Designing a minibinder against a dinitrogenase iron-molybdenum cofactor biosynthesis domain-containing protein from Ignavibacterium

Here is the target: MSTTLSVAFATNDGINTSAHFGRAKYFEVFKVENGEIKSRERREKPDFHSEANHNHQNQEGHQTRHEIIFSLTEDCDYIVAAGMGYGIYDFLSSKGKHPIVTSVKSIDEALSLLIENKLENHTEKLH

And here is the starting binder, 83 residues long: HRRSRRERERQFEAAFRALREEARKARSPRAFRRLMRVARAQKREAPSEDQREFLEQLILLIEIMLRRYRRRQRRAAAARAAQ

Co-folded model of the target and the binder:
């Protein structure tokens, strides 16, 4: 039986997980079948500098940024970062995605752990 | 004059939501390009930096959707050619 897994890692260099999901410049996307990497793709992501938004909480702006993230990761089961805000975490969860906040810095190591169903989710690190 | 400002803000928000919804329904490159043109025109006329920024993000969303649509179309064409 075939097992498939797709995951997007938030990253600035394609090597390490980003501690700042909103600031990350890329998603590194893996498609895995039966434990084997079938593809690896880098997708550009806008830098969502939330601290630079000096206006009030605008629902339309937040929703648009969330939809950009969803559109870039719609074909992924998991979305992984080393740091993530409550808002985007809750949004991705509500869309049936599996956001993970990891303490693992290396993308390759995190991917291996995820394939083995051993990658821990540290929700206490949400900010 | 307070009423007038609130009306303009409501009009902006309604137009913004409508464009985003139309982009979700778009099923051709022509539709996506039309929506980007409308959004760019609204951005040029937007009186505040916040409104311009929101429209800039909306244009980006539409561009991402168009790129995904074209990728799907190329894959479908390649699959047909392989048969």
């Amino acid at each position: 039986m075939s097992t498939t897994l797709s995951v997007a890692f938030a990253t600035n260099d394609g090597i390490n997980t980003s501690a700042h999901f909103g600031r990350a410049k890329y998603f590194e996307v893996f498609k895995v079948e039966n434990g084997e990497i079938k593809s690896r793709e880098r997708r550009e992501k806008p830098d969502f500098h939330s601290e630079a938004n000096h206006n009030h909480q605008n629902q339309e702006g937040h929703q648009t940024r969330h939809e950009i993230i969803f559109s870039l990761t719609e074909d992924c089961d998991y979305i992984v970062a080393a740091g993530m805000g409550y808002g985007i975490y809750d949004f991705l969860s509500s869309k049936g995605k599996h956001p993970i906040v990891t303490s693992v810095k290396s993308i390759d190591e995190a991917l291996s752990l995820l394939i083995e169903n051993k990658l821990e989710n540290h929700t206490e690190k949400l900010h | 004059h307070r009423r007038s400002r609130r009306e303009r803000e409501r009009q902006f928000e309604a137009a913004f939501r409508a464009l985003r919804e139309e982009a979700r329904k778009a099923r051709s490159p022509r539709a996506f390009r039309r929506l980007m043109r409308v959004a760019r025109a609204q951005k040029r006329e937007a009186p505040s930096e916040d409104q311009r920024e929101f429209l800039e993000q909306l244009i980006l969303l539409i561009e991402i959707m168009l790129r995904r649509y074209r990728r799907r179309q190329r894959r479908a064409a390649a699959a047909r050619a392989a048969q």

The site centers on a helical stretch of the target from Glu60 to Leu72, bordered by loop residues Pro46, Asn58 and Glu74. From the binder's first helix, Phe16, Arg17 and Arg20 meet the target's Glu60, while Arg24 pairs with its Glu67. The binder's third helix lays Leu61 and Ile64 along the site and offers Arg68 and Arg72 to the target's Glu74. Every structure and binding effect we discuss is computed, not measured.

1. We begin with Leu60Asp, which ranks better than the starting design. Both side chains rest against the target's Pro46, so leucine appears dispensable here. The binder's Ile64 now reaches that proline too, while its Arg71 comes near the target's like-charged Arg43. These mixed changes do not clearly explain the gain. We keep Asp60.

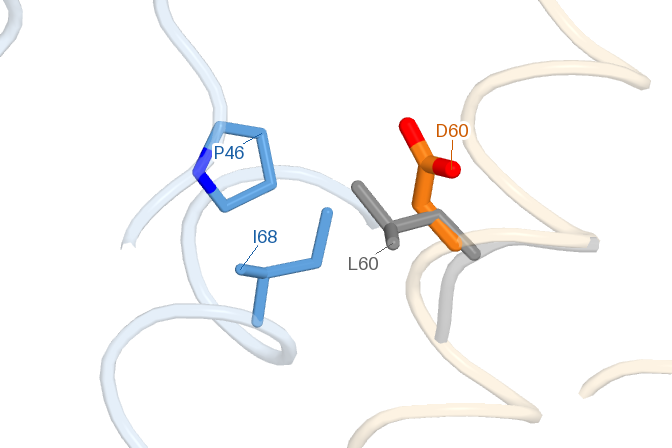
Leu60Asp beside Pro46 and Ile68, with the old side chain gray, the new one orange and target residues blue. Throughout, dashed lines are the polar contacts of just the one model drawn; the text goes by what most predictions agree on, which may be fewer bonds.

2. Next is Leu61Phe, and predicted affinity decreases sharply. Leucine nestles against the target's Thr64, Glu67 and Ile68; with phenylalanine, the binder has no dependable placement. A rigid aromatic ring may be too bulky for this spot, so leucine stays.

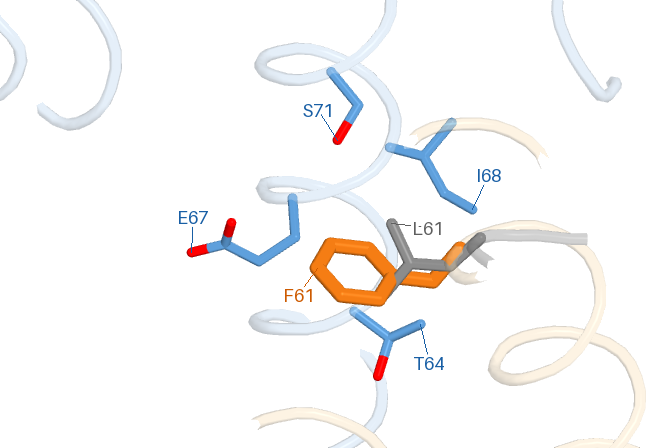
Leu61Phe laid onto the earlier pose, near the target's Thr64, Glu67 and Ile68.

3. Leu61Glu ranks far worse than the best design so far. No convincing complex emerges. Glutamate would put a negative charge against the target's Ile68 and beside its Glu67. With the previous step, this suggests that both shape and nonpolar character matter here.

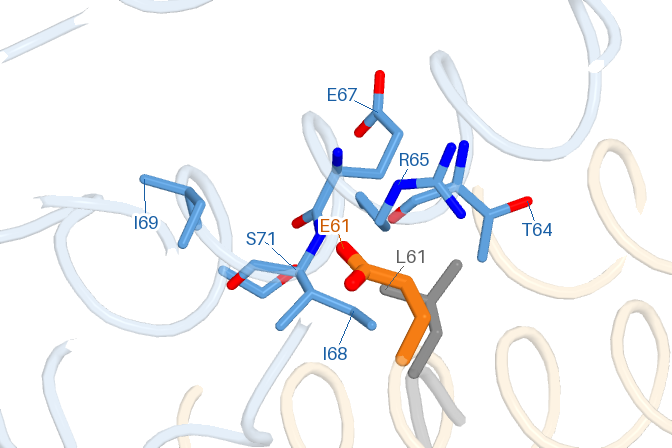
Leu61Glu superimposed on the earlier pose, among the target's Thr64, Glu67 and Ile68.

4. Arg68His is predicted to weaken binding greatly. The arginine lies against the target's Ser71 and forms a salt bridge with its Glu74, whereas the variant's position is uncertain. Histidine, shorter and mostly neutral, probably cannot replace that long, charged side chain. We retain arginine.

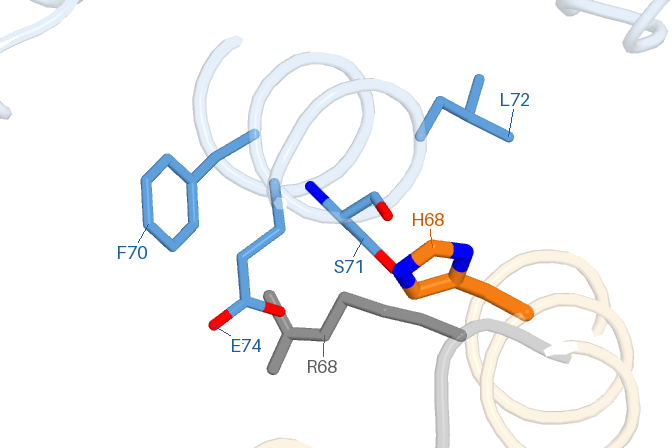
Arg68His near the target's Ser71 and Glu74.

5. For Gln57Arg, the predicted effect is strongly negative. Glutamine only brushes the target's Gly61, Thr64, Arg65 and Ile68, yet arginine leaves no reliable binding mode. A plausible reason is a bulky positive group crowding the target's own Arg65. The substitution is dropped.

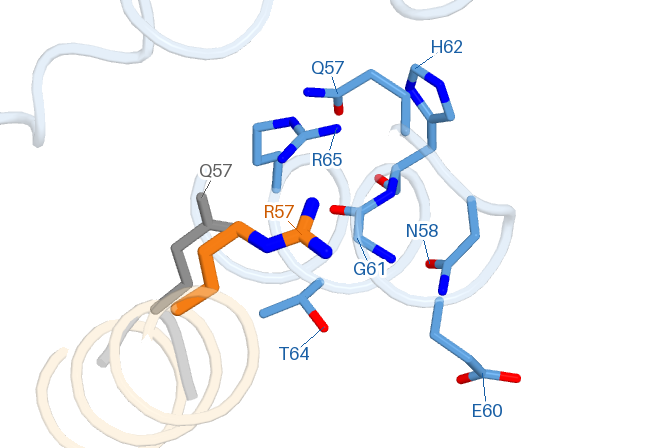
Gln57Arg placed on the earlier pose, near the target's Gly61, Thr64 and Arg65.

6. Arg20Asp + Arg68Val ranks much worse. The binder's Arg20 forms a salt bridge with the target's Glu60 and hydrogen bonds to that residue's backbone, Gln63 and Thr64; Arg68 pairs with the target's Glu74. Without them, the binder cannot be placed confidently. Aspartate may repel Glu60 and valine cannot form a salt bridge, but we cannot apportion the loss. Both arginines stay.

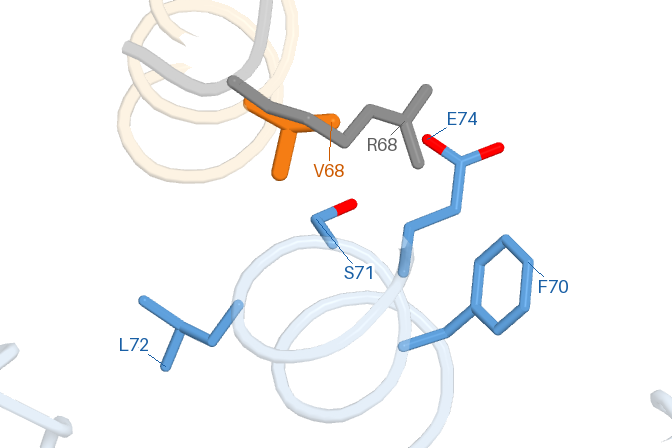
Arg68Val laid onto the earlier pose, beside the target's Ser71 and Glu74.

7. With Leu58Met, predicted affinity falls steeply. Leucine merely grazes the target's Thr64, which hardly explains why the modelled complex becomes unreliable. Perhaps it supports the binder's own helix packing. We leave it in place.

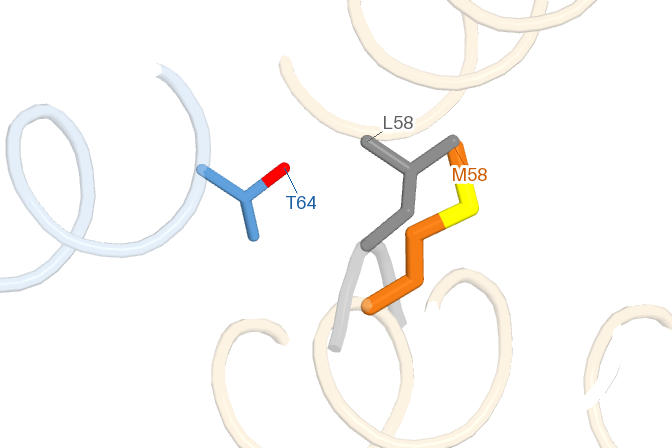
Leu58Met near the target's Thr64.

8. Glu49Asp + Arg75Ala ranks about the same as the best design so far. Neither position holds a consistent contact with the target in this comparison, before or after, which fits the neutral result. Neither substitution is carried forward.

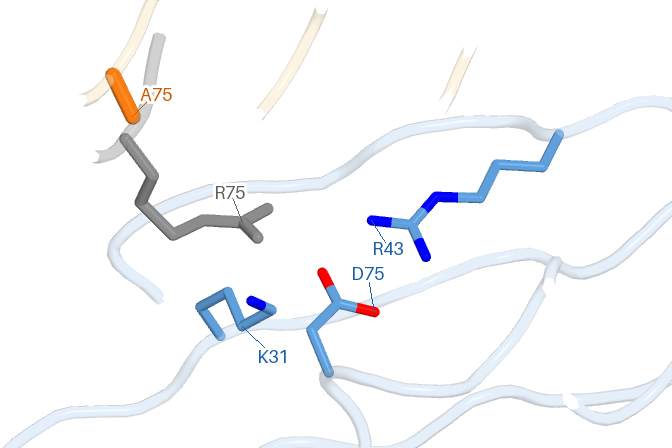
Arg75Ala with the target's Lys31, Arg43 and Asp75.

9. Glu13Asp is predicted to strengthen binding. Glutamate lightly touches the target's Asn58, and the shorter aspartate, with the same charge, makes no lasting contact. The contacts offer no clear reason for the improvement. Asp13 joins Asp60 in the best design so far.

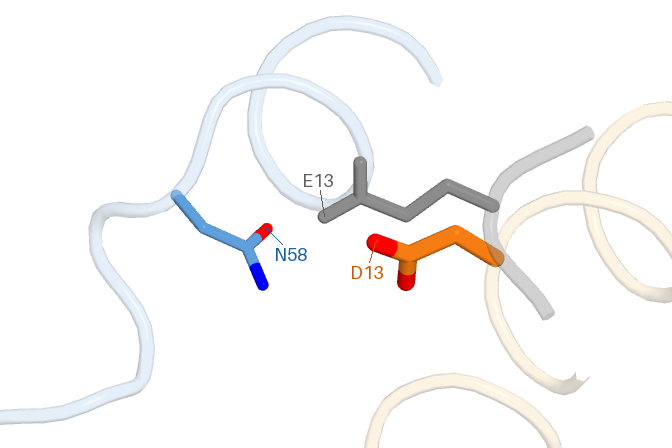
Glu13Asp near the target's Asn58.

10. Now Gln51Ile, whose predicted effect is large and negative. Glutamine has no regular partner on the target, yet the variant lacks a trustworthy pose. The interface does not explain this; a beta-branched side chain might disturb the binder's third helix. Gln51 remains.

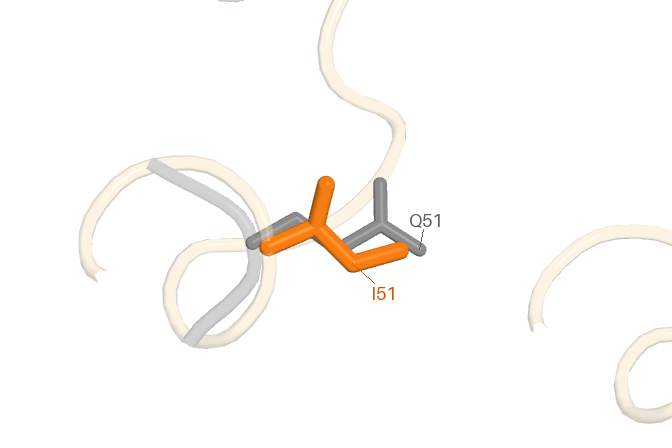
Gln51Ile overlaid on the earlier pose, with no target residue close enough to draw.

11. We return to Leu61Glu, now with Asp13 present, and it ranks far worse. Leucine's fit against the target's Thr64, Glu67 and Ile68 again gives way to an uncertain complex. The likely cost of burying a charge persists, and we keep leucine.

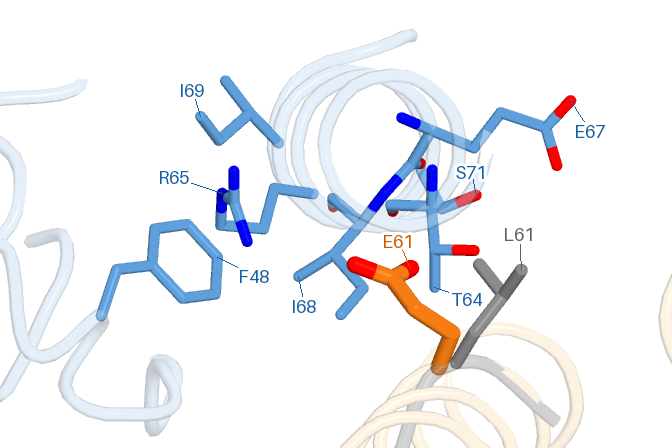
Leu61Glu laid onto the earlier pose, near the target's Thr64, Glu67 and Ile68.

12. Phe16Leu + Leu61Gln is predicted to weaken binding substantially. The binder gives up the ring that leans on the target's Glu60 and the leucine against its Thr64, Glu67 and Ile68, and no credible pose results. Polar glutamine fits the pattern at position 61, but Phe16Leu could also contribute. We take neither.

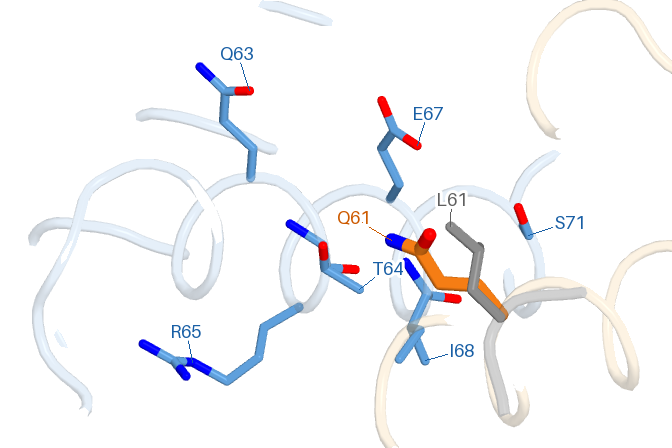
Leu61Gln superimposed on the earlier pose, beside the target's Thr64, Glu67 and Ile68.

13. With Phe54Asp + Arg75Ser, predicted affinity increases. Phenylalanine lies against the target's His56, Asn58 and Gly61; aspartate just skims Asn58, Glu60 and Gly61. In this comparison, the binder's Arg75 pairs with the target's Asp75 but also approaches its positive Lys31 and Arg43, while serine has no persistent contact. The binder's Arg20 also stops leaning on the target's Glu67. Less repulsion or a smaller, polar residue by the loop could help, but we cannot separate them. Both substitutions go forward.

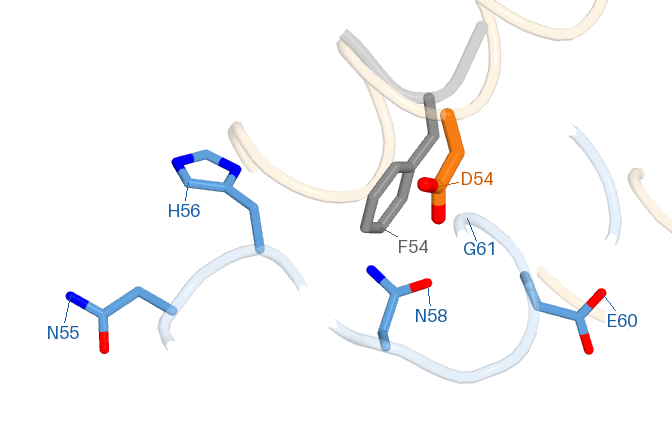
Phe54Asp near the target's His56, Asn58, Glu60 and Gly61.

14. Arg20Thr + Arg71Val ranks far below the best design so far. Threonine is probably too short for Arg20's bonds to the target's Glu60, Gln63 and Thr64. Valine removes a like charge near the target's Arg43, but also the side chain that packs there and hydrogen bonds to the backbone of its Ser71. The complex becomes doubtful, and either substitution could be responsible. We discard both.

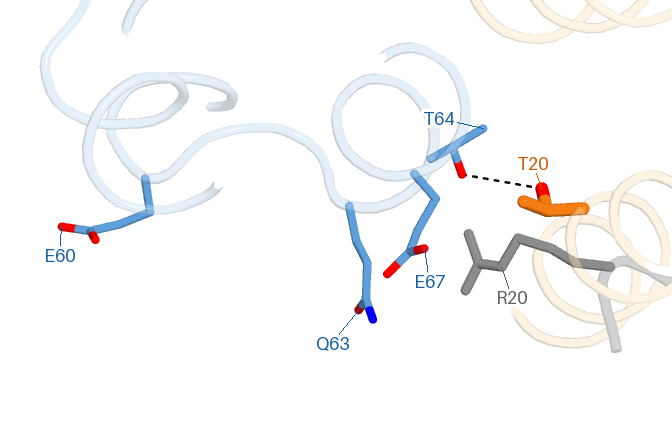
Arg20Thr with the target's Glu60, Gln63, Thr64 and Glu67.

15. The predicted effect of Gln57Leu is positive. Glutamine here packs against the target's Arg65, while leucine also engages its Phe48, Gly61 and Thr64. Elsewhere, the binder's Met65 settles against the target's Glu67, Arg20 loses its packing on the target's Gln63, and Glu53 loses a hydrogen bond to the target's His56. Recalling arginine at position 57, we can infer that this niche prefers a compact, nonpolar side chain. We adopt Leu57.

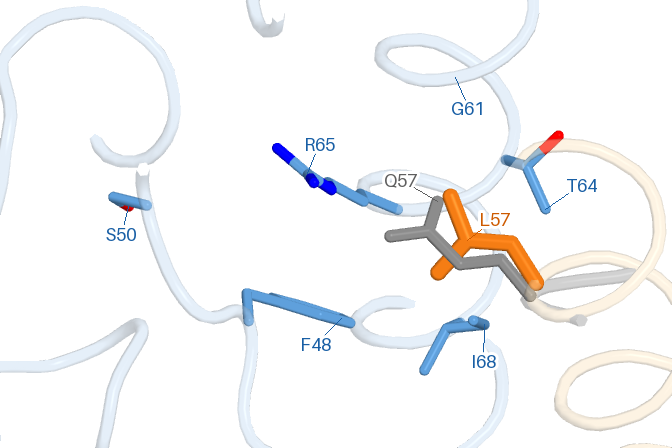
Gln57Leu among the target's Phe48, Gly61, Thr64 and Arg65.

16. Arg20Leu ranks far worse. Arginine's salt bridge to the target's Glu60 and hydrogen bonds to its Gln63 and Thr64 disappear, and leucine rests on its Glu67 as the binder shifts. The binder's Phe16 and Arg17 both leave Glu60, with Phe16 moving to the target's Thr64 and Ile68, and the binder's Glu53 pairs with the target's Arg65. This lone substitution suggests that Arg20 holds the first helix in register, consistent with steps 6 and 14. Arginine stays.

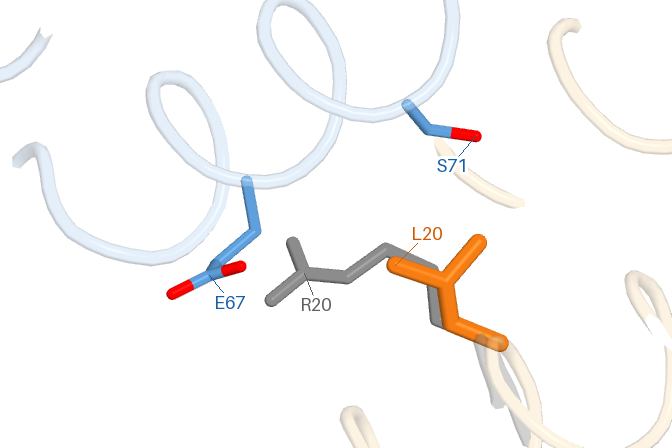
Arg20Leu near the target's Glu67 and Ser71, with the old binder laid onto the new pose.

The best design overall comes from step 15 and carries Glu13Asp + Phe54Asp + Gln57Leu + Leu60Asp + Arg75Ser. It ranks far better than the start, with a confidently predicted interface.

Its sequence is: HRRSRRERERQFDAAFRALREEARKARSPRAFRRLMRVARAQKREAPSEDQREDLELLIDLIEIMLRRYRRRQRSAAAARAAQ

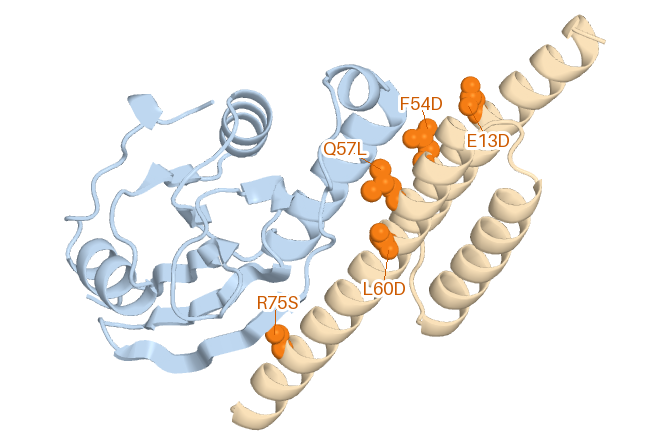
The final complex, with the target pale blue, the binder pale orange and side chains that differ from the start as orange spheres.

So what does this target want? The predictions favor a nonpolar center flanked by arginines. In the center, the binder's Leu57 fits by the target's Phe48 and Arg65, and Leu61 covers its Thr64, Glu67 and Ile68. The binder's Ile64, never varied, extends this patch to the target's Pro46, Ser71 and Leu72.

On the flanks, long positive side chains suit the target's glutamates: Arg20 at Glu60 and Arg68 at Glu74, accompanied by the untested salt bridges of Arg17, Arg24 and Arg72. Around the edges, the predictions favor aspartate at binder positions 13 and 60, and the combination of Ser75 with Asp54, which hydrogen bonds to the target's Asn58 in the final model.

They argue against aromatic or acidic residues at binder position 61, arginine at 57, and giving up the arginines at 20 or 68. They also advise care with the binder's Gln51 and Leu58, where substitutions prove costly despite little or no contact with the target.